Tuning a minibinder against a pseudouridylate synthase

The target was the 23S RNA-specific pseudouridylate synthase of Gynuella sunshinyii, with this sequence: MNEKKEKPNVANMKIHFSHTDFIVVDKPSGLPVHGDQANNVVDLWRQHLGQEVFPCHRLDKDTSGLLLLALNTEAAAELSQQFFLRKVEKYYFGVSTARPKKSQGKVIGDLKKSRNGNYKLTRELKNPAVTYFFSRGLKPGYRALLFKPLTGQTHQLRVIAKSLGAPLLGDPRYDGNNADRMYLHACYLKFDYQQQSYANWLPPDTGDLFKELLLPEDDPWRHPEQLDWPV

The starting design was a minibinder of 79 residues: MIVLSESFEKPADEPSEENRRNVRRLIAENLGITDAELRRVMIGEGFALVEFRHRGRIYALLLVDRDGEWRVKSLIQLD

Predicted structure:
Amino acid sequence: MNEKKEKPNVANMKIHFSHTDFIVVDKPSGLPVHGDQANNVVDLWRQHLGQEVFPCHRLDKDTSGLLLLALNTEAAAELSQQFFLRKVEKYYFGVSTARPKKSQGKVIGDLKKSRNGNYKLTRELKNPAVTYFFSRGLKPGYRALLFKPLTGQTHQLRVIAKSLGAPLLGDPRYDGNNADRMYLHACYLKFDYQQQSYANWLPPDTGDLFKELLLPEDDPWRHPEQLDWPV
Amino acid sequence: MIVLSESFEKPADEPSEENRRNVRRLIAENLGITDAELRRVMIGEGFALVEFRHRGRIYALLLVDRDGEWRVKSLIQLD
């Protein structure tokens, strides 16, 4: 068998929502959003659509879930501004093999570069990352995490999870145990565009433990935007 | 002509020194502000988002490039 895997294409990235000026896609784990590598989300969609595609925000390579892509430069600027001004509402699911130091709450602090491209949480508040979270049991030995980041800094939720003593499963960079994937998924994305609101919900569908995360309609985590978040 | 390199592949708060110099030049040319203290910079294709401090206030600036000419699209005082 060829050691090289199948070339990624957009068939693995379902369009969740389509608008004249943007698309919302389901980014798979393991595919970078943008970069020097030829196989990234933006370049694959440019090739598929035969037109310009622009990132408005990013997810880490191994994070899955909702990703917003603009289809022209004016939309790219306007949508990117929503993220920059922190007007976007985002929620993420994660899984850890450890209990967080507290079952829910707020984590705030600067993220500073450390060794080997890693980041660490500090007590400084020059440009702090701000994250709220809940946690609960998923099954014996596993905790489910629900994050509401108000900021979008590099590796933010991975660093926050480690700082809570509950590193994300499948994230060896931040002390997570090996697994079939890194367990972080962008499940909800709400943004405004030209005076209309667009809210998107996409539960995770890959990863053995994400398949255990059953979210029937009456589960409070099925509607993370309706939870009593401390603001 | 001022050219800004994209920074989506790097932390949003770590633009290159060249990008930082060019952003300061754009602020001076478009707003007449020569002493802006840059806080956050995000550079995309044909636009730049800048948070800066000037005379004790914090601003969010959106610059867009139209055919090699950078223009202010919006300027918002955050505090």

The site on the target combined a helical stretch, including Ala76, Ala77, Ser80, Gln81 and Phe84, with loops carrying His34, Phe54, Pro55 and Arg58. The binder laid its strands against the helical stretch and reached the loops with loops of its own. All the structures and outcomes here were predicted by a model, and none was checked by experiment.

In the first round, introducing Pro11→Val + Lys73→His into the binder greatly decreased its predicted affinity. Binder Pro11 had rested against target Thr154, and binder Lys73 had formed a salt bridge with target Glu74. The variant could not be placed on the target with confidence, so its contacts offered no explanation. Losing either the rigid proline or the positive charge might have mattered. The starting design remained the current lead.

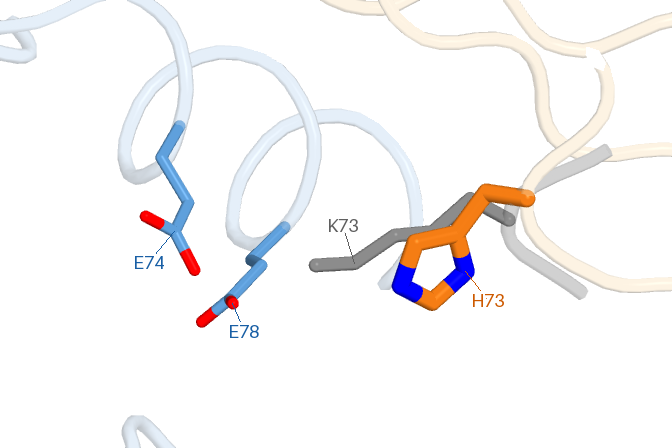
Lys73→His near target Glu74 and Glu78, with the variant laid onto the earlier pose, the old side chain in gray, the new one in orange and target residues in blue. Dashes in these pictures mark polar contacts in a single prediction; some don't hold up in repeat predictions, and the text doesn't count them.

Predicted affinity went up with the next substitution, Glu9→Pro. In the binder's loop, Glu9 had touched target Gly35 and sat near the like charge of target Asp36. Proline made no lasting contact, and the backbone hydrogen bond from binder Phe8 to target Arg58 disappeared. The gain may therefore have come from relieving repulsion or stiffening the loop. This variant became the current lead.

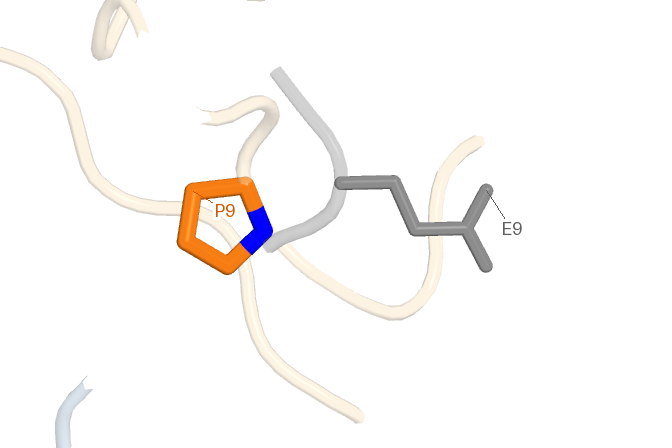
Glu9→Pro, with the old binder laid onto the new pose and no target residue near enough to be drawn.

Per the model, Arg40→Gln + Phe47→Tyr probably impaired recognition of the target. Arg40, on the binder's first strand, had hydrogen-bonded to the backbone of target Phe84 and lain against Phe84 and Asn127. The shorter glutamine kept only the Phe84 packing. On the second strand, Tyr47 still covered target Ala76, Ala77 and Ser80 and added a hydrogen bond to Ser80. Losing arginine's reach was a plausible cause, though the hydroxyl may also have carried a cost.

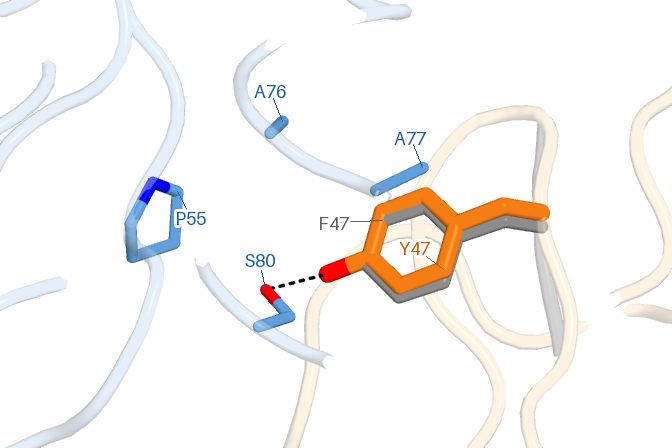
Phe47→Tyr beside target Pro55, Ala76, Ala77 and Ser80.

Introducing Phe47→Leu + Ile76→Glu lowered the predicted affinity. Leucine reached the two target alanines but not Ser80, while binder position 76, on the fourth strand, only grazed target Leu85 before and after. Elsewhere, binder Ala12 and Asp13 picked up target Gln153 and Tyr119, and binder Leu62 lost target Gln81. Such small target side chains leave a shallow surface, which a broad ring probably covered better.

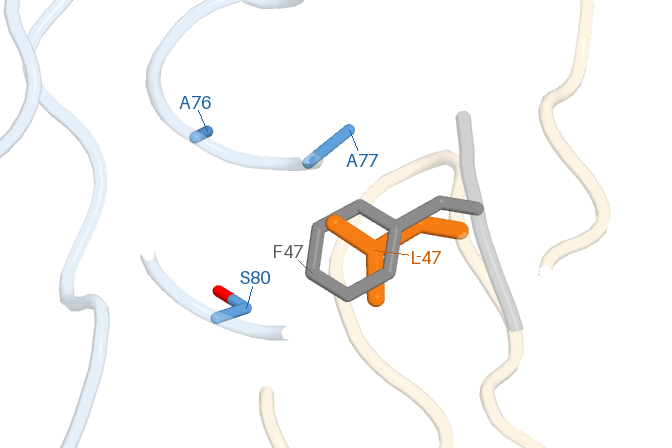
Phe47→Leu with target Ala76, Ala77 and Ser80.

Predicted affinity for the Glu45→Met + Leu62→Gln variant fell sharply. Methionine preserved the binder loop's contact with target Phe54 but gave up the salt bridge to target Arg46. On the third strand, Leu62 had leaned on target Gln81, whereas glutamine hardly reached it or Ala77. Either loss could have contributed, and the pair was dropped.

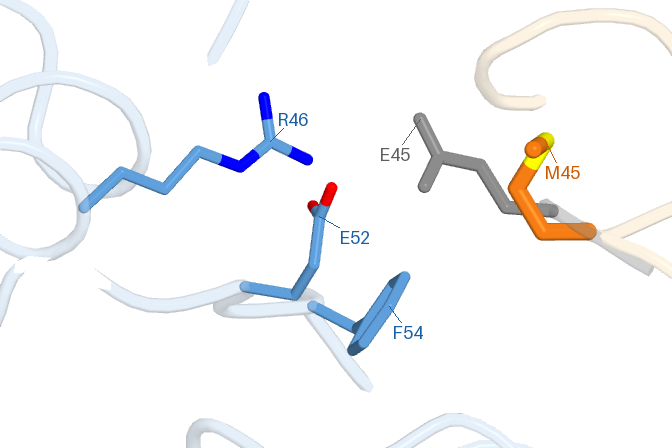
Glu45→Met among target Arg46, Glu52 and Phe54.

According to the model, Glu6→Phe + Pro15→Leu probably enhanced recognition by a large margin. Neither loop position had held a stable contact in the current lead, and Leu15 still had none. Phe6, however, settled against target His34 and Pro55, whose rings offer flat surfaces suited to an aromatic partner. Binder Phe8 also gained target His57 and Arg58, and binder Pro9 gained Phe84, although Leu62 lost Gln81. The contacts pointed to Phe6, but an indirect effect of Leu15 could not be excluded. Both were carried forward.

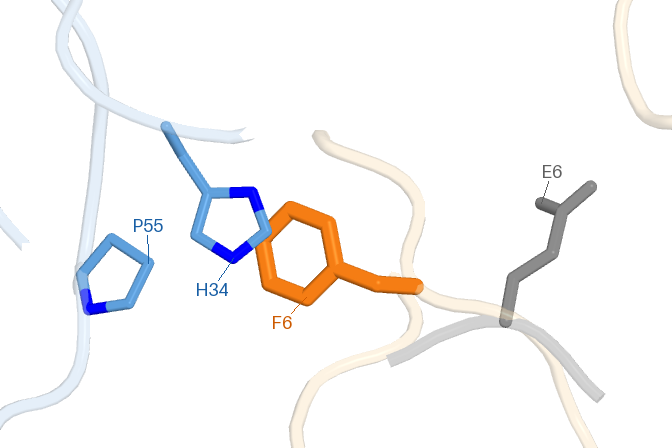
Glu6→Phe against target His34 and Pro55.

Introducing Arg40→Pro alone greatly decreased the predicted affinity. Proline still touched target Phe84 and Asn127, but the hydrogen bond to the Phe84 backbone vanished, as did binder Pro9's contact with that residue. Proline may also have distorted the strand. Both replacements of Arg40 had now lost the same bond, suggesting that it was worth more than any repulsion from nearby target Arg86.

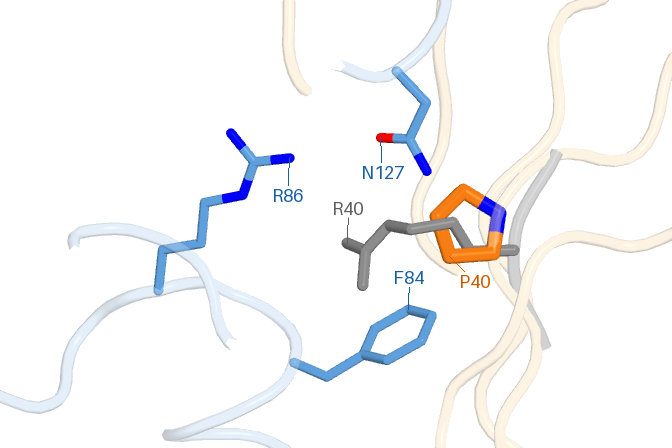
Arg40→Pro near target Phe84, Arg86 and Asn127.

Predicted affinity for the Ser74→Thr variant stayed about the same. Either side chain on the binder's fourth strand hydrogen-bonded to target Gln81, and binder Leu62 regained its contact there. The shared hydroxyl seemed to be enough, with the extra methyl group tolerated. The current lead kept its serine.

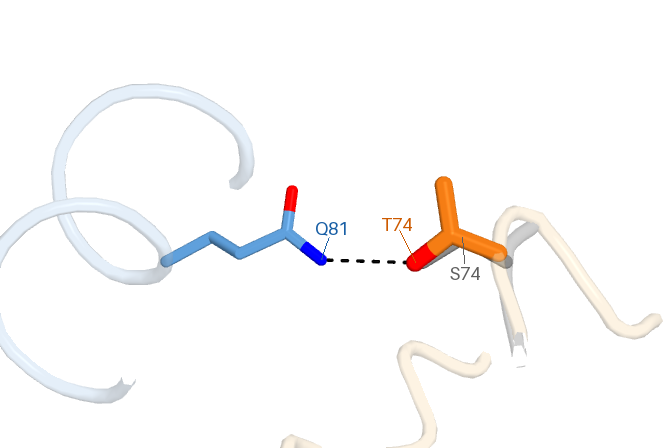
Ser74→Thr beside target Gln81.

In the model, Glu14→Tyr + Val41→Met probably weakened recognition. Binder Glu14 had lain along target Lys113, a natural neighbor for an acidic residue, while tyrosine found no steady partner. Binder position 41, on the first strand, merely brushed target Phe84 in either form. The whole pose also shifted, which made the loss hard to assign.

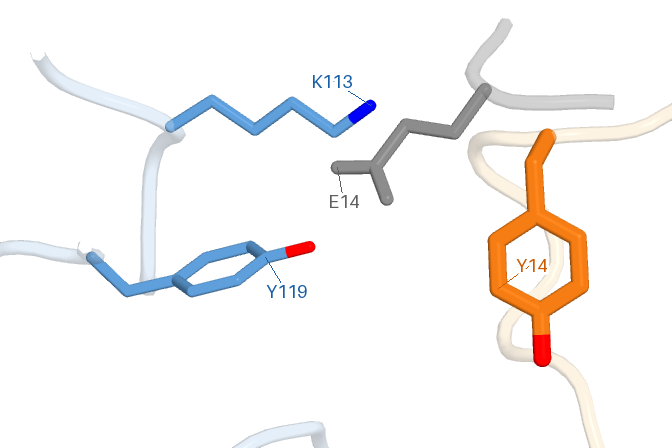
Glu14→Tyr with target Lys113 and Tyr119.

Introducing Phe8→Ile + Pro9→Val into the binder's loop reduced its predicted affinity. Phe8 had spanned target His34, Pro55, His57 and Arg58, and isoleucine retained only Arg58. Valine touched target Phe84 just as proline had. The likelier cause was thus at position 8, where a compact, branched side chain could not cover the same ground as a ring.

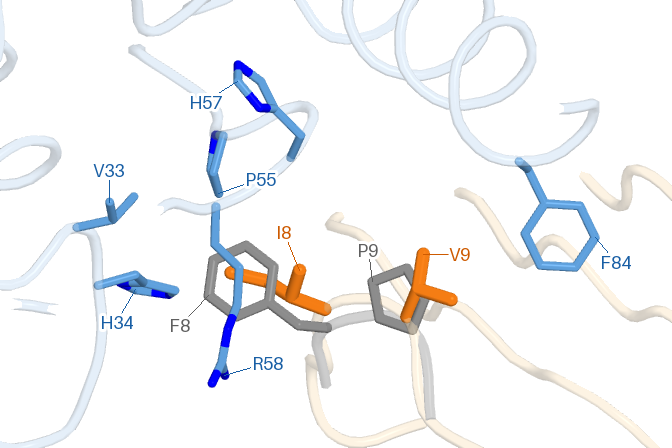
Phe8→Ile + Pro9→Val among target Val33, His34, Pro55, His57, Arg58 and Phe84.

Predicted affinity for the Phe6→Tyr + Leu49→Val variant went far down. Tyr6 kept the contacts with target His34 and Pro55. Leu49, on the binder's second strand, had reached target Ser80, Gln81 and Phe84, but valine reached only Phe84. Shortening it probably left a gap against the helix, although the tyrosine hydroxyl could have added a penalty.

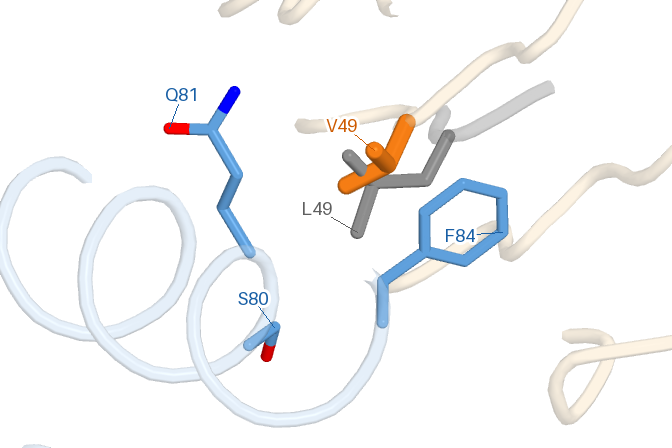
Leu49→Val facing target Ser80, Gln81 and Phe84.

Per the model, Pro9→Glu + Met42→Phe probably improved recognition. On the binder's first strand, Phe42 kept methionine's contacts with target Ser80 and Phe84 and extended to Cys56, plausibly filling the space between helix and loop. Binder Arg66 also formed a salt bridge with target Glu74. The restored Glu9 touched Phe84, as proline had, with no sign of its former closeness to target Asp36, so proline's earlier advantage may have depended on the loop's placement. The pair entered the current lead together.

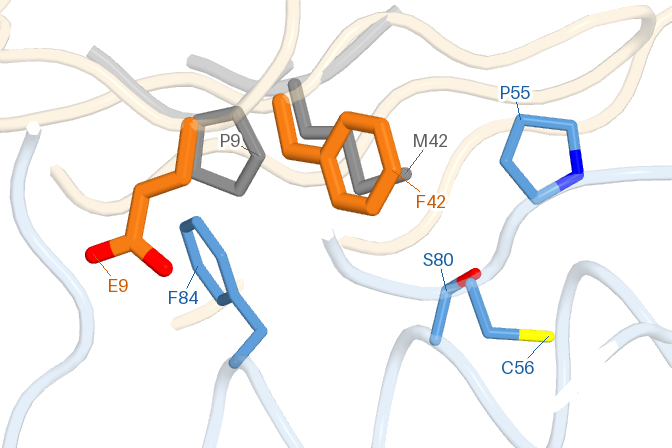
Met42→Phe + Pro9→Glu with target Pro55, Cys56, Ser80 and Phe84.

Introducing Phe42→Tyr + Leu49→Val decreased the predicted affinity. Tyr42 kept the ring's packing and added a hydrogen bond to the backbone of target Pro55, while Val49 lost target Ser80. Binder Leu62 and Lys73 recovered their partners, target Gln81 and Glu74, yet these gains did not suffice. Valine at 49 was again the suspect, though it was never tried alone.

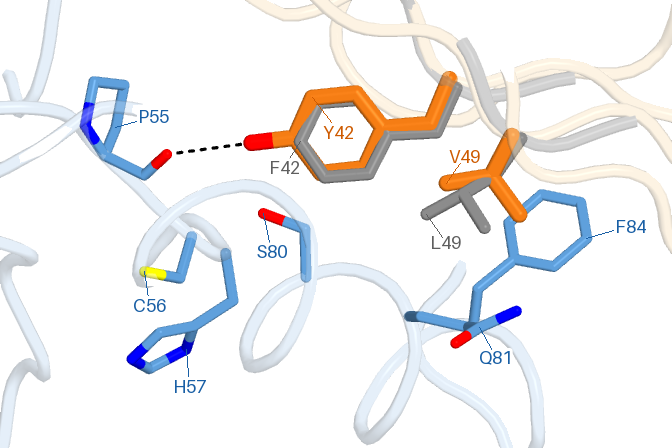
Phe42→Tyr + Leu49→Val beside target Pro55, Cys56, His57, Ser80, Gln81 and Phe84.

Predicted affinity for the Glu45→Met + Leu49→His variant was essentially unchanged. Met45 traded the salt bridge, and a like-charge encounter with target Glu52, for packing across target His34, Arg46, Phe54 and Pro55. His49 kept leucine's contacts and hydrogen-bonded to target Ser80 and the Gln81 backbone. Binder Phe8 and Glu14 also reached target Val33 and Tyr119. The salt bridge thus looked replaceable in this setting, hinting that Leu62→Gln had contributed to the earlier drop with Met45. The current lead stayed as it was.

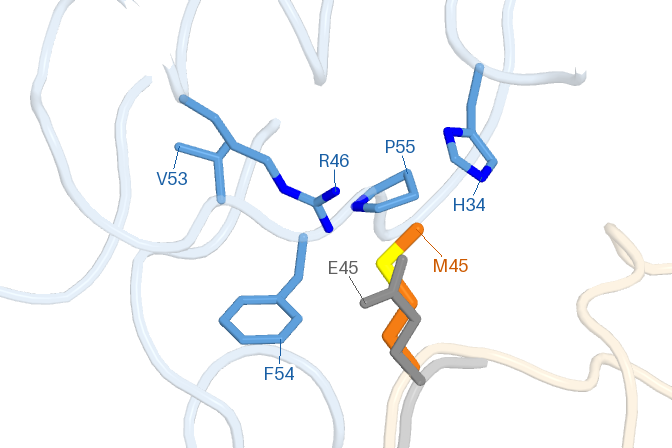
Glu45→Met among target His34, Arg46, Val53, Phe54 and Pro55.

By the model's estimate, Pro11→Leu + Leu49→Thr probably impaired recognition severely. Binder Pro11 had no persistent contact by then, and leucine found target Asn127. Thr49, like valine, fell short of target Ser80. Added contacts from binder Phe8, Glu14 and Leu62 did not compensate. A short side chain at 49 fitted the earlier pattern, but both variants lacking Pro11 had also fared very poorly, so loop shape may have mattered too.

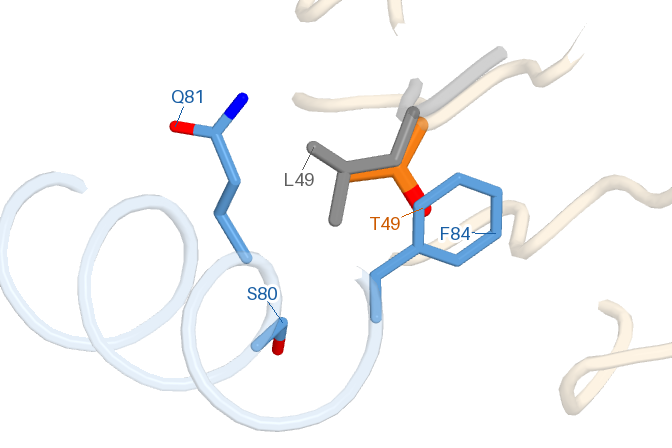
Leu49→Thr facing target Ser80, Gln81 and Phe84.

Introducing Phe6→Ser + Phe47→Leu lowered the predicted affinity. Ser6 left target Pro55 and scarcely met His34, Leu47 again missed target Ser80, and binder Phe42 lost target Cys56. Each substitution removed an aromatic surface, so they may have shared the cost.

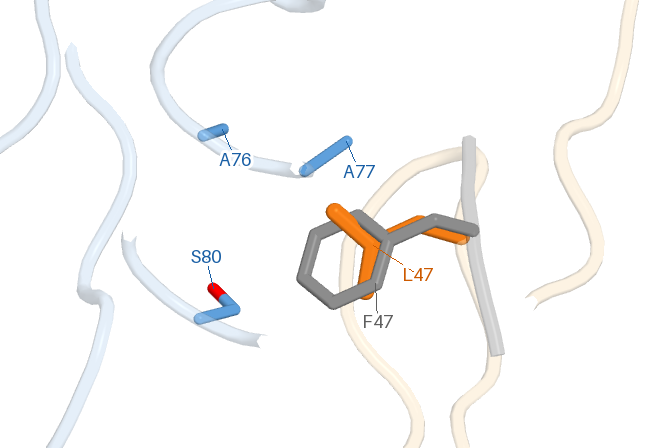
Phe47→Leu next to target Ala76, Ala77 and Ser80.

The best design overall was therefore the one from round twelve, with a confidently modelled interface and a predicted affinity far above that of the start. With position 9 back to glutamate, it differed by Glu6→Phe + Pro15→Leu + Met42→Phe: MIVLSFSFEKPADELSEENRRNVRRLIAENLGITDAELRRVFIGEGFALVEFRHRGRIYALLLVDRDGEWRVKSLIQLD

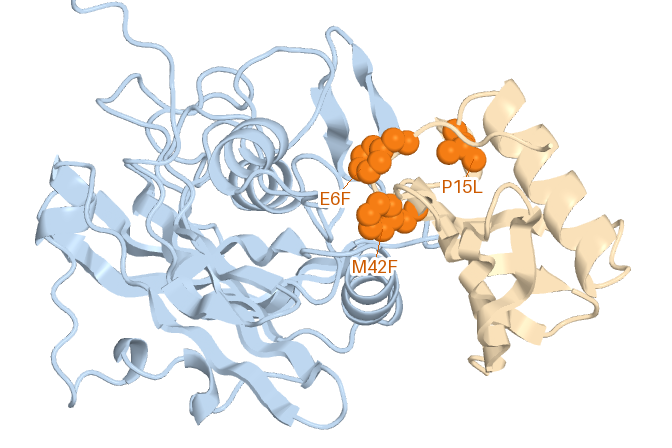
The whole final complex, with the target in pale blue, the binder in pale orange and the side chains that differ from the start as orange spheres.

So what did this target want from a binder? Bearing in mind that most substitutions came in pairs, the predictions favored broad aromatic coverage: binder Phe6 and Phe8 on the target loops around His34 and Pro55, Phe42 between target Cys56 and Phe84, and Phe47 over target Ala76, Ala77 and Ser80. Binder position 49 did best with a side chain long enough to span target Ser80, Gln81 and Phe84, meaning leucine or perhaps histidine.

Among polar contacts, the predictions favored binder Arg40 bonding to the backbone of target Phe84, and accepted either serine or threonine at 74 opposite target Gln81. They gave weaker grounds for keeping binder Pro11, Glu14 and Leu62. What they disfavored was proline at 40, short branched residues at 49, and trading the interface phenylalanines for smaller side chains. Even tyrosine in place of those rings, new hydrogen bonds included, never appeared in an improved variant.